Designing a minibinder against a PadR family regulator

The target was a PadR family transcriptional regulator from Halosegnis longus, possibly a single domain of the protein. Its site was mostly helical, with an adjoining loop, and mixed polar and hydrophobic side chains.

Target sequence: MTAPADTELTRFQLHLLATVADTPAKGTAIQTQLETQYGSLGHARIYQNLDSLVEAGYVEKRPLDGRTNQYRLTDAGHEILAQEASFLIRYTTLEHPSEATRDDAADS

Starting binder, 74 residues in three helices: MSLAEKKRNVTNMRILLAGVKWELSKDDSKEAKELLKRATALNKSVVKYGVEKVEADIKEFLKSVKDYKKAKNQ

Modelled complex:
């Protein structure tokens, strides 16, 4: 039986986890990477979601130099991403587009 | 395809690659290390160019991952 709590992460939070997984980083670096996809994001949105993920046990916050923190995924955070990755491999439409041909063939 | 759909595809692919990379990192085999390098390069390409411009590479990578998982489970 799938626990409802495992499915309550937003798409934004999952993307945030994926960004942290690529490189343990300061919050500002994480924000910069996410803004390539979402446009301008508020400072509060990034840090509120990072803190939520820390509280949930998916992200670890480690002091870097007393004034800044580095963020990295816990094993639980990685497992959540792996579970979502398995779902995406099974259900993504990317496997069926044949869709470069479709774009060319549309001739509209 | 709408801008929102393109962004969702990038988001989903980054999530997928992060999960797969973690699974691959636990396997010290040459095959897993090679797939990990491919996943890393593909993630950079997806972020830079979007999913649609590297779709063929994605399909090939996903096939390789499925084959890897099948072999690992056997």
């Amino acid at each position: 039986m799938t626990a409802p709590a495992d499915t309550e992460l937003t798409r934004f939070q999952l993307h945030l986890l994926a960004t942290v997984a690529d490189t343990p980083a300061k919050g500002t670096a994480i924000q910069t990477q996410l803004e390539t996809q979402y446009g301008s994001l508020g400072h509060a949105r990034i840090y509120q979601n990072l803190d939520s993920l820390v509280e949930a046990g998916y992200v670890e916050k480690r002091p870097l130099d007393g004034r800044t923190n580095q963020y990295r995924l816990t094993d639980a955070g990685h497992e959540i991403l792996a579970q979502e990755a398995s779902f995406l491999i099974r259900y993504t439409t990317l496997e069926h587009p044949s869709e470069a041909t479709r774009d060319d063939a549309a001739d509209s | 395809m709408s801008l929102a759909e393109k962004k969702r595809n990038v988001t989903n692919m980054r999530i997928l690659l992060a999960g797969v990379k973690w699974e691959l990192s636990k396997d010290d085999s040459k095959e897993a290390k090679e797939l990990l390098k491919r996943a890393t390069a593909l993630n950079k390409s997806v972020v830079k160019y979007g999913v649609e411009k590297v779709e063929a590479d994605i399909k090939e990578f996903l096939k390789s991952v499925k084959d890897y998982k099948k072999a690992k489970n056997q």

All structures and effects described here came from computation, and none from experiment. Each trial mutated the best binder so far, the incumbent, and was compared with it.

Trial 1. Met1 went to Pro, Leu16 to Ile and Val47 to Lys. Met1 had no lasting target contact, Leu16 in helix 1 lay against target Leu88 and Ile89, and Val47 in helix 2 grazed target Thr36 and Gln37. The variant was predicted to bind better and became the incumbent. Pro1 stayed clear, Ile16 kept both hydrophobic partners, and Lys47 formed a salt bridge with target Asp22. That charge pair plausibly helped, though no mutation was tested alone.

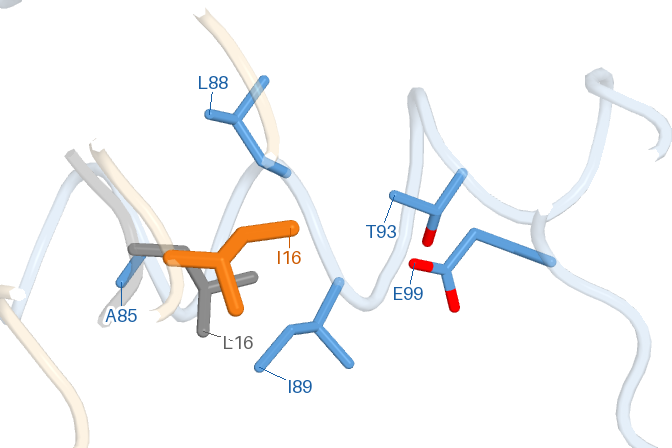
Leu16 to Ile near target Leu88 and Ile89, with the old side chain gray, the new one orange and target residues blue. Here and below, any dashes link polar atoms that lie close in one sampled model; the description keeps to bonds found in a majority of the models.

Trial 2. Three helix 1 mutations came together: Arg14 to Gln, Ile16 to Gln and Glu23 to Gln. The old residues met target Asp22, Leu88 with Ile89, and Ala82, respectively. Predicted binding was reduced. Gln14 hydrogen-bonded to target His15 and Gln37, and Gln23 to target Ser86. These bonds apparently could not offset a lost salt bridge and a polar Gln16 against hydrophobic neighbors.

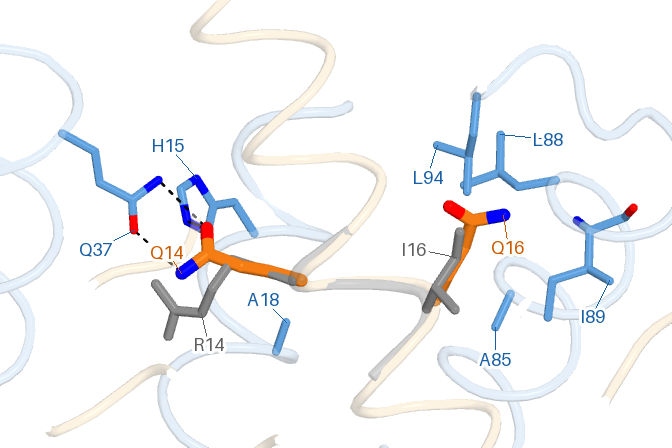
Ile16 to Gln and Arg14 to Gln, with target His15, Gln37, Leu88 and Ile89.

Trial 3. The mutations were Ile15 to Thr, Ile16 to Tyr and Lys63 to Tyr. Ile15 rested on target Leu14, Glu84 and Leu88, Ile16 on target Leu88 and Ile89, and Lys63 on nothing consistently. The calculation strongly disfavored the set. The binder shifted, Thr15 lost target Glu84, and Tyr16 exchanged target Leu88 for Ser86. Shrinking one hydrophobic residue while enlarging its neighbor probably spoiled the fit.

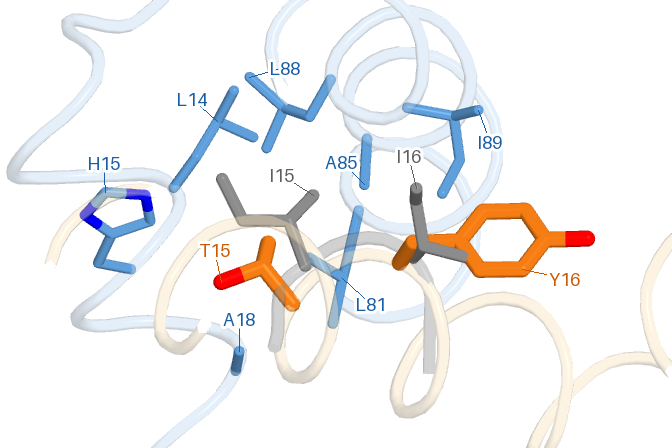
Ile15 to Thr and Ile16 to Tyr, with target Leu14, Leu88 and Ile89.

Trial 4. Arg14 to Lys altered a partner of target Asp22, and Ile16 to Leu restored the original residue beside target Leu88 and Ile89. The pair was expected to reduce affinity greatly. Leu16 kept its partners and added target Ala85, while Lys14 bonded to target His15 instead of Asp22. Positive charge alone seemed insufficient at position 14, although the reversion may also have cost something.

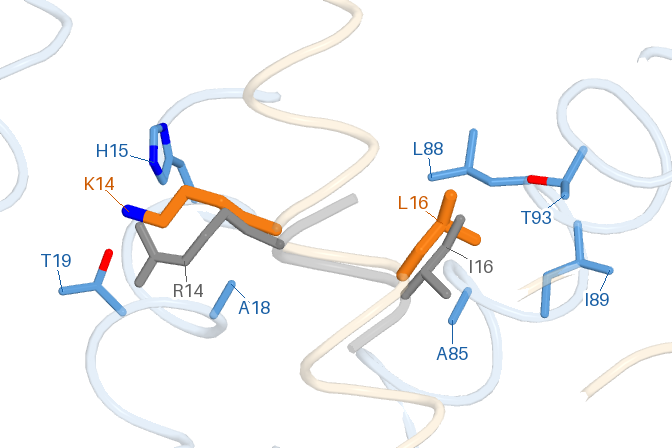
Ile16 to Leu and Arg14 to Lys, with target His15, Ala85, Leu88 and Ile89.

Trial 5. Thr11 to Asp changed a helix 1 residue hydrogen-bonded to target His15, and Lys66 to Arg a helix 3 residue touching target Ile89. This design was predicted to bind worse. Asp11 bonded to target His15, Gln37 and Tyr38, and Arg66 to target Glu95 and the Ile89 backbone. However, binder Arg14 lost its salt bridge, perhaps distracted by the new acid nearby.

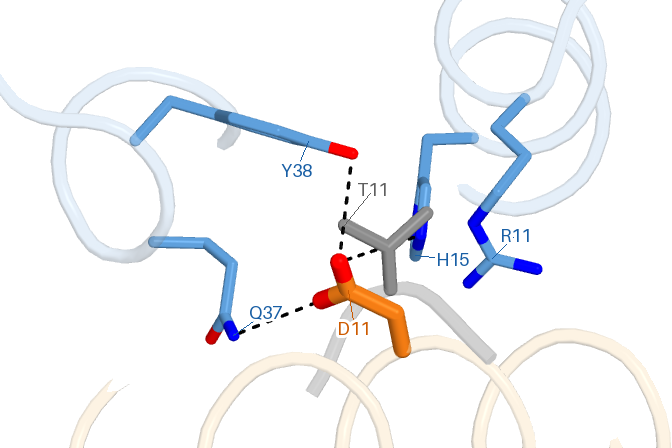
Thr11 to Asp, with target Arg11, His15, Gln37 and Tyr38.

Trial 6. Thr11 went to Gln, Trp22 to Ser and Glu55 to Asn. Thr11 bonded to target His15, Trp22 in helix 1 covered target His78, Glu79 and Ala82, and Glu55 had no regular partner. Predicted binding fell sharply. Gln11 touched target His15 without the hydrogen bond, Ser22 reached only target His78, and Asn55 stayed free. Losing the broad indole surface was a likely cost.

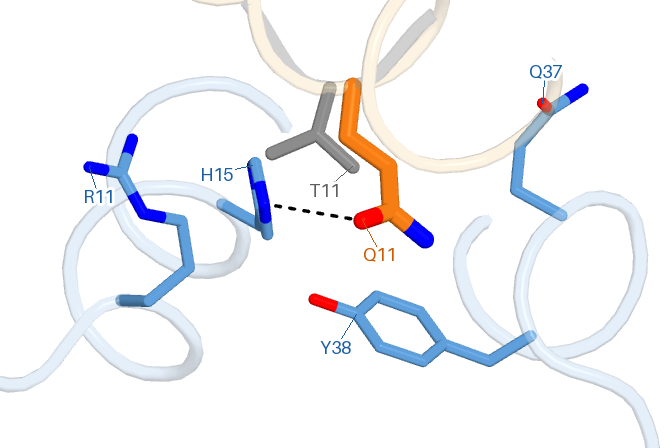
Thr11 to Gln, with target Arg11, His15, Gln37 and Tyr38.

Trial 7. Helix 1 received Asn12 to Glu, Arg14 to Gln and Ile16 to Phe. Asn12 bonded to target Arg11 and touched Leu88, Arg14 paired with target Asp22, and Ile16 met target Leu88 and Ile89. The result was predicted to bind far worse. Glu12 made a salt bridge with target Arg11, but Gln14 lacked the one with Asp22. Phe16 added target Ala85, yet binder Ile15 and Trp22 lost contacts, suggesting that the ring disturbed the helix's seating.

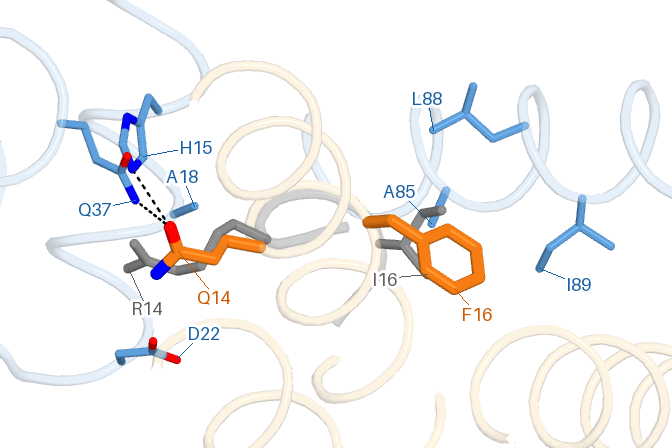
Ile16 to Phe and Arg14 to Gln, with target His15, Asp22, Leu88 and Ile89.

Trial 8. The mutations were Thr11 to Ser, Asn12 to Asp and Trp22 to Tyr, at residues contacting target His15, Arg11 with Leu88, and the His78, Glu79 and Ala82 patch, respectively. They were disfavored by the calculation. Asp12 gained a salt bridge with target Arg11, but Ser11 lost its hydrogen bond and Tyr22 missed target Ala82. Even these similar, smaller side chains seemed to fit less well.

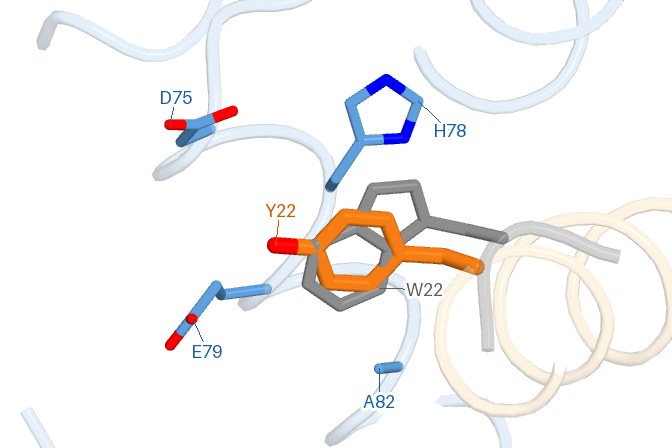
Trp22 to Tyr, with target Asp75, His78, Glu79 and Ala82.

Trial 9. Asn9 went to Lys, Glu23 to Arg and Leu62 to Phe. Asn9 had no persistent contact, Glu23 touched target Ala82, and Leu62 in helix 3 touched target Ile89. The changes were expected to reduce affinity. Lys9 and Phe62 found no partners. Arg23 paired with target Glu79, while binder Trp22 lost both that residue and target Ala82, so the salt bridge may have come at the tryptophan's expense.

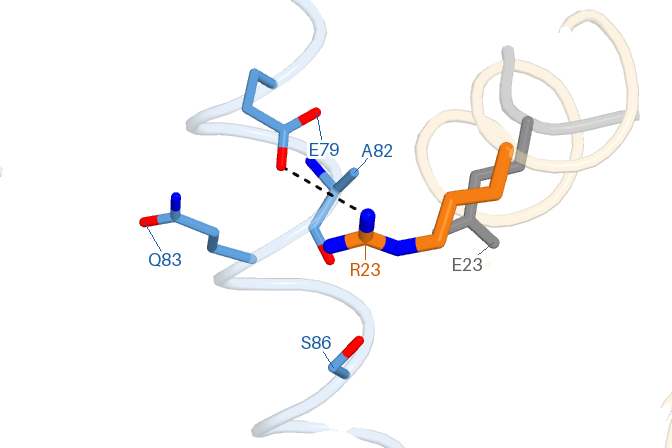
Glu23 to Arg, with target Glu79, Ala82, Gln83 and Ser86.

Trial 10. Arg14 to His and Trp22 to Lys replaced a partner of target Asp22 and the ring over target His78, Glu79 and Ala82. Predicted binding was greatly reduced. No reliable placement of the binder emerged, so new contacts could not be read. Two anchors may have been removed at once.

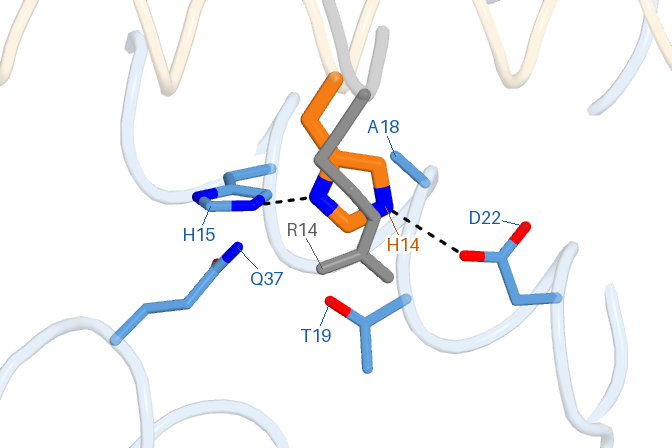
Arg14 to His, with target His15, Thr19, Asp22 and Gln37.

Trial 11. Helix 3 received Leu62 to Arg, Lys63 to Leu and Lys66 to Arg. Leu62 and Lys66 touched target Ile89, while Lys63 made no lasting contact. Predicted binding was essentially unchanged, and the incumbent stayed. Arg62 bonded to the backbone of target Thr92, Arg66 only brushed target Ile89, and Leu63 remained free. A polar gain may have balanced lost packing.

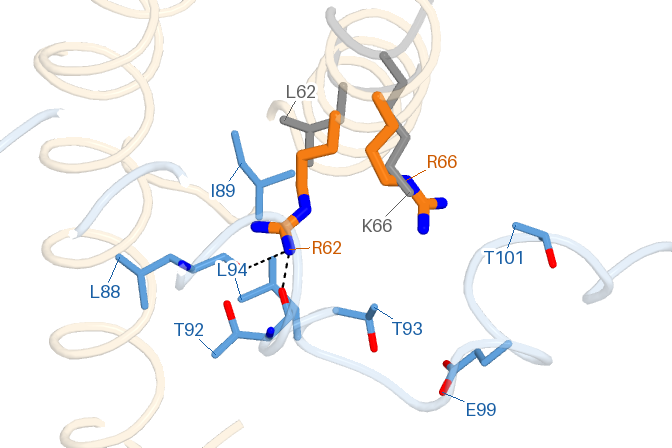
Leu62 to Arg and Lys66 to Arg, with target Ile89, Thr92 and Leu94.

Trial 12. Lys7 went to Tyr, Gly19 to Phe and Lys59 to Val. Lys7 skimmed target Gln37, Gly19 target Leu81, Ala82 and Ala85, and Lys59 target Glu99. The variant was strongly disfavored by the calculation. Its position on the target was too uncertain to assign contacts. Glycine allows helices to approach closely, so Phe19 may have had no room, but this was not isolated.

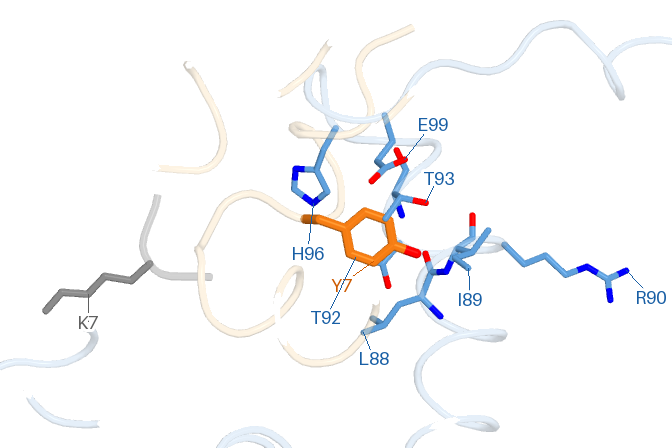
Lys7 to Tyr, with the variant overlaid on the incumbent's pose and target Leu88, Ile89, Thr92 and His96 drawn.

Trial 13. Arg38 to Met in helix 2 and Glu55 to Arg in helix 3 changed two residues without regular target partners. The pair was expected to enhance affinity and became the incumbent. Met38 stayed clear, whereas Arg55 leaned on target Leu94. Binder Leu62 now touched target Glu95, and Lys66 formed a salt bridge with it. Swapping an acid for a long basic side chain may have suited this acidic loop, though Met38 could have contributed indirectly.

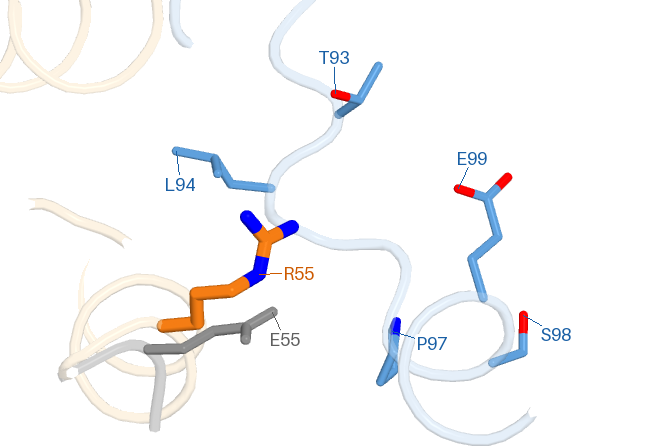
Glu55 to Arg, with target Thr93, Leu94, Pro97 and Glu99.

Trial 14. The mutations were Ser2 to Thr, Thr11 to Leu and Lys69 to Phe. Ser2 lay off the interface, while Thr11 and Lys69 hydrogen-bonded to target His15 and Ser86, respectively. The design was predicted to bind worse. Leu11 still touched target His15 and Phe69 had no partner; the loss of both hydrogen bonds offered a likely reason.

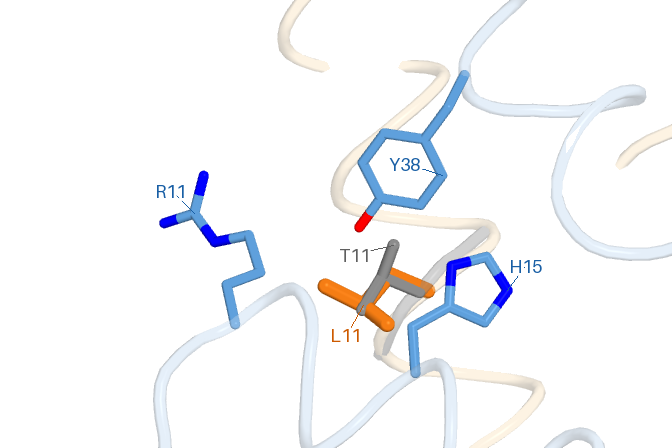
Thr11 to Leu, with target Arg11, His15 and Tyr38.

Trial 15. Ser2 to Thr and Thr11 to Leu were tested alone, again changing a free residue and the partner of target His15. Predicted binding was reduced. Leu11 touched target His15 and Tyr38 without hydrogen bonding, and binder Arg14 lost target Asp22. Since Thr2 made no contact, position 11 was the likelier cause.

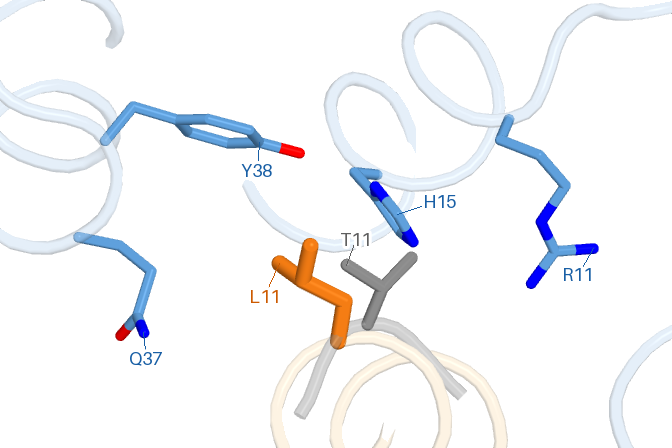
Thr11 to Leu, with target His15, Gln37 and Tyr38.

Trial 16. Val54 to Leu, at a loop position without target contact, joined Ser2 to Thr and Thr11 to Leu. The calculation disfavored this combination. Leu54 stayed unengaged, and Leu11 spread across target His15, Gln37 and Tyr38. Wider packing apparently did not replace threonine's compact, polar fit.

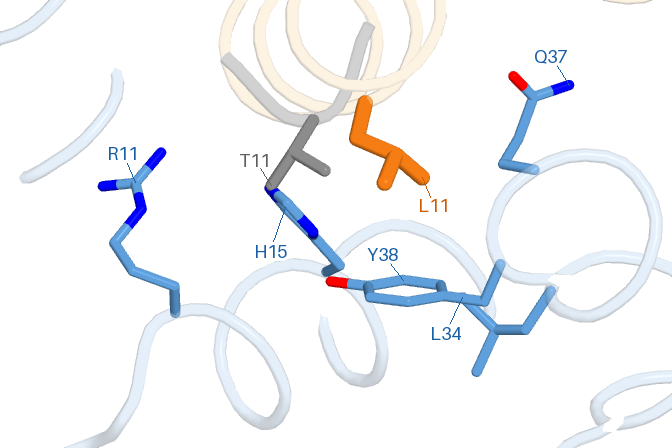
Thr11 to Leu, with target His15, Leu34, Gln37 and Tyr38.

Trial 17. Val51 to Gln, in a loop, and Arg55 to Tyr changed two residues resting on target Leu94. They were expected to reduce affinity. Gln51 lost contact, while Tyr55 bonded to the backbone of target Leu94, Glu95 and His96. Binder Arg14 and Lys66 both lost their salt bridges, which probably outweighed those gains.

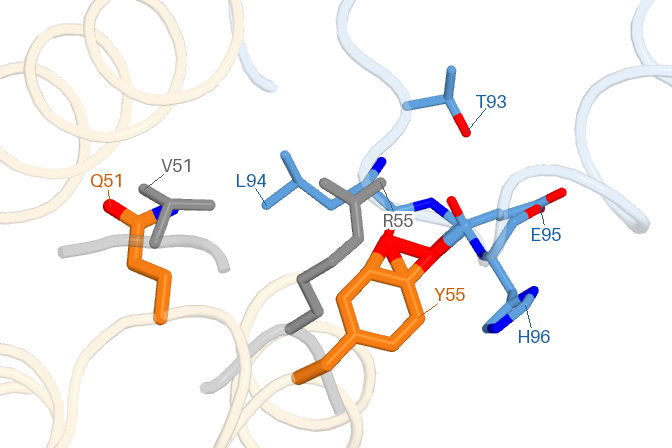
Arg55 to Tyr and Val51 to Gln, with target Leu94, Glu95 and His96.

Trial 18. Asn9 went to Met, Lys47 to Tyr and Leu62 to Tyr. The old residues met target Leu94, Asp22 and Glu95, respectively. The variant was predicted to bind much worse. Met9 lost contact, Tyr47 bonded to target Gln33, and Tyr62 moved to target Thr92. The salt bridges from binder positions 47 and 66 both vanished, a plausible source of the decline.

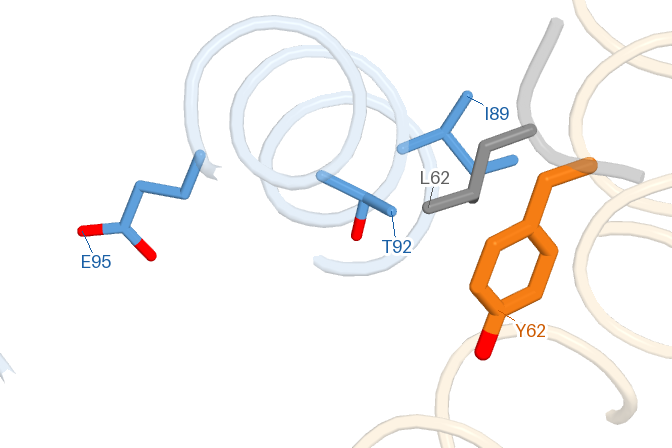
Leu62 to Tyr, with target Ile89, Thr92 and Glu95.

The best design came from trial 13 and carried Met1 to Pro, Leu16 to Ile, Arg38 to Met, Val47 to Lys and Glu55 to Arg. It was predicted to bind far better than the start, with a confidently modelled interface.

Final binder: PSLAEKKRNVTNMRIILAGVKWELSKDDSKEAKELLKMATALNKSVKKYGVEKVRADIKEFLKSVKDYKKAKNQ

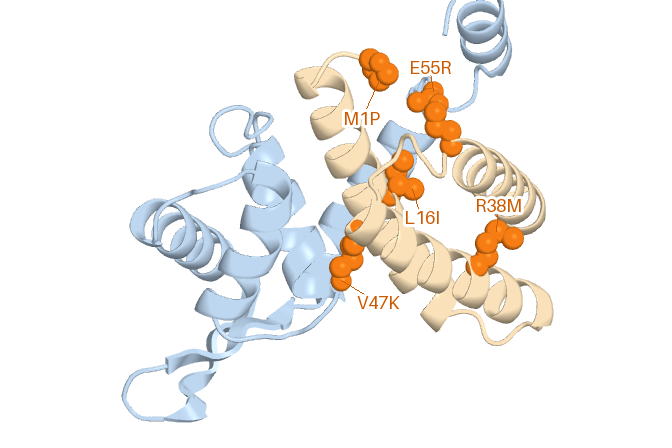
The final complex, with the target pale blue, the binder pale orange and side chains differing from the start as orange spheres.

For this target, the predictions favored aliphatic binder residues, Ile15 and Ile16, against target Leu14, Leu88 and Ile89, and a broad Trp22 over target His78, Glu79 and Ala82. They favored Arg14 and Lys47 around target Asp22, with small polar Thr11 and Asn12 bonding to target His15 and Arg11. At the target's loop, they favored Val51 and Arg55 on Leu94 and Lys66 paired with Glu95, while binder position 62 showed some tolerance.

Most mutations came in groups, so individual preferences remained inferences. The calculations argued against polar or aromatic residues at binder position 16, bulk at 19, replacing Thr11, Arg14 or Trp22, and gaining hydrogen bonds at the price of existing salt bridges.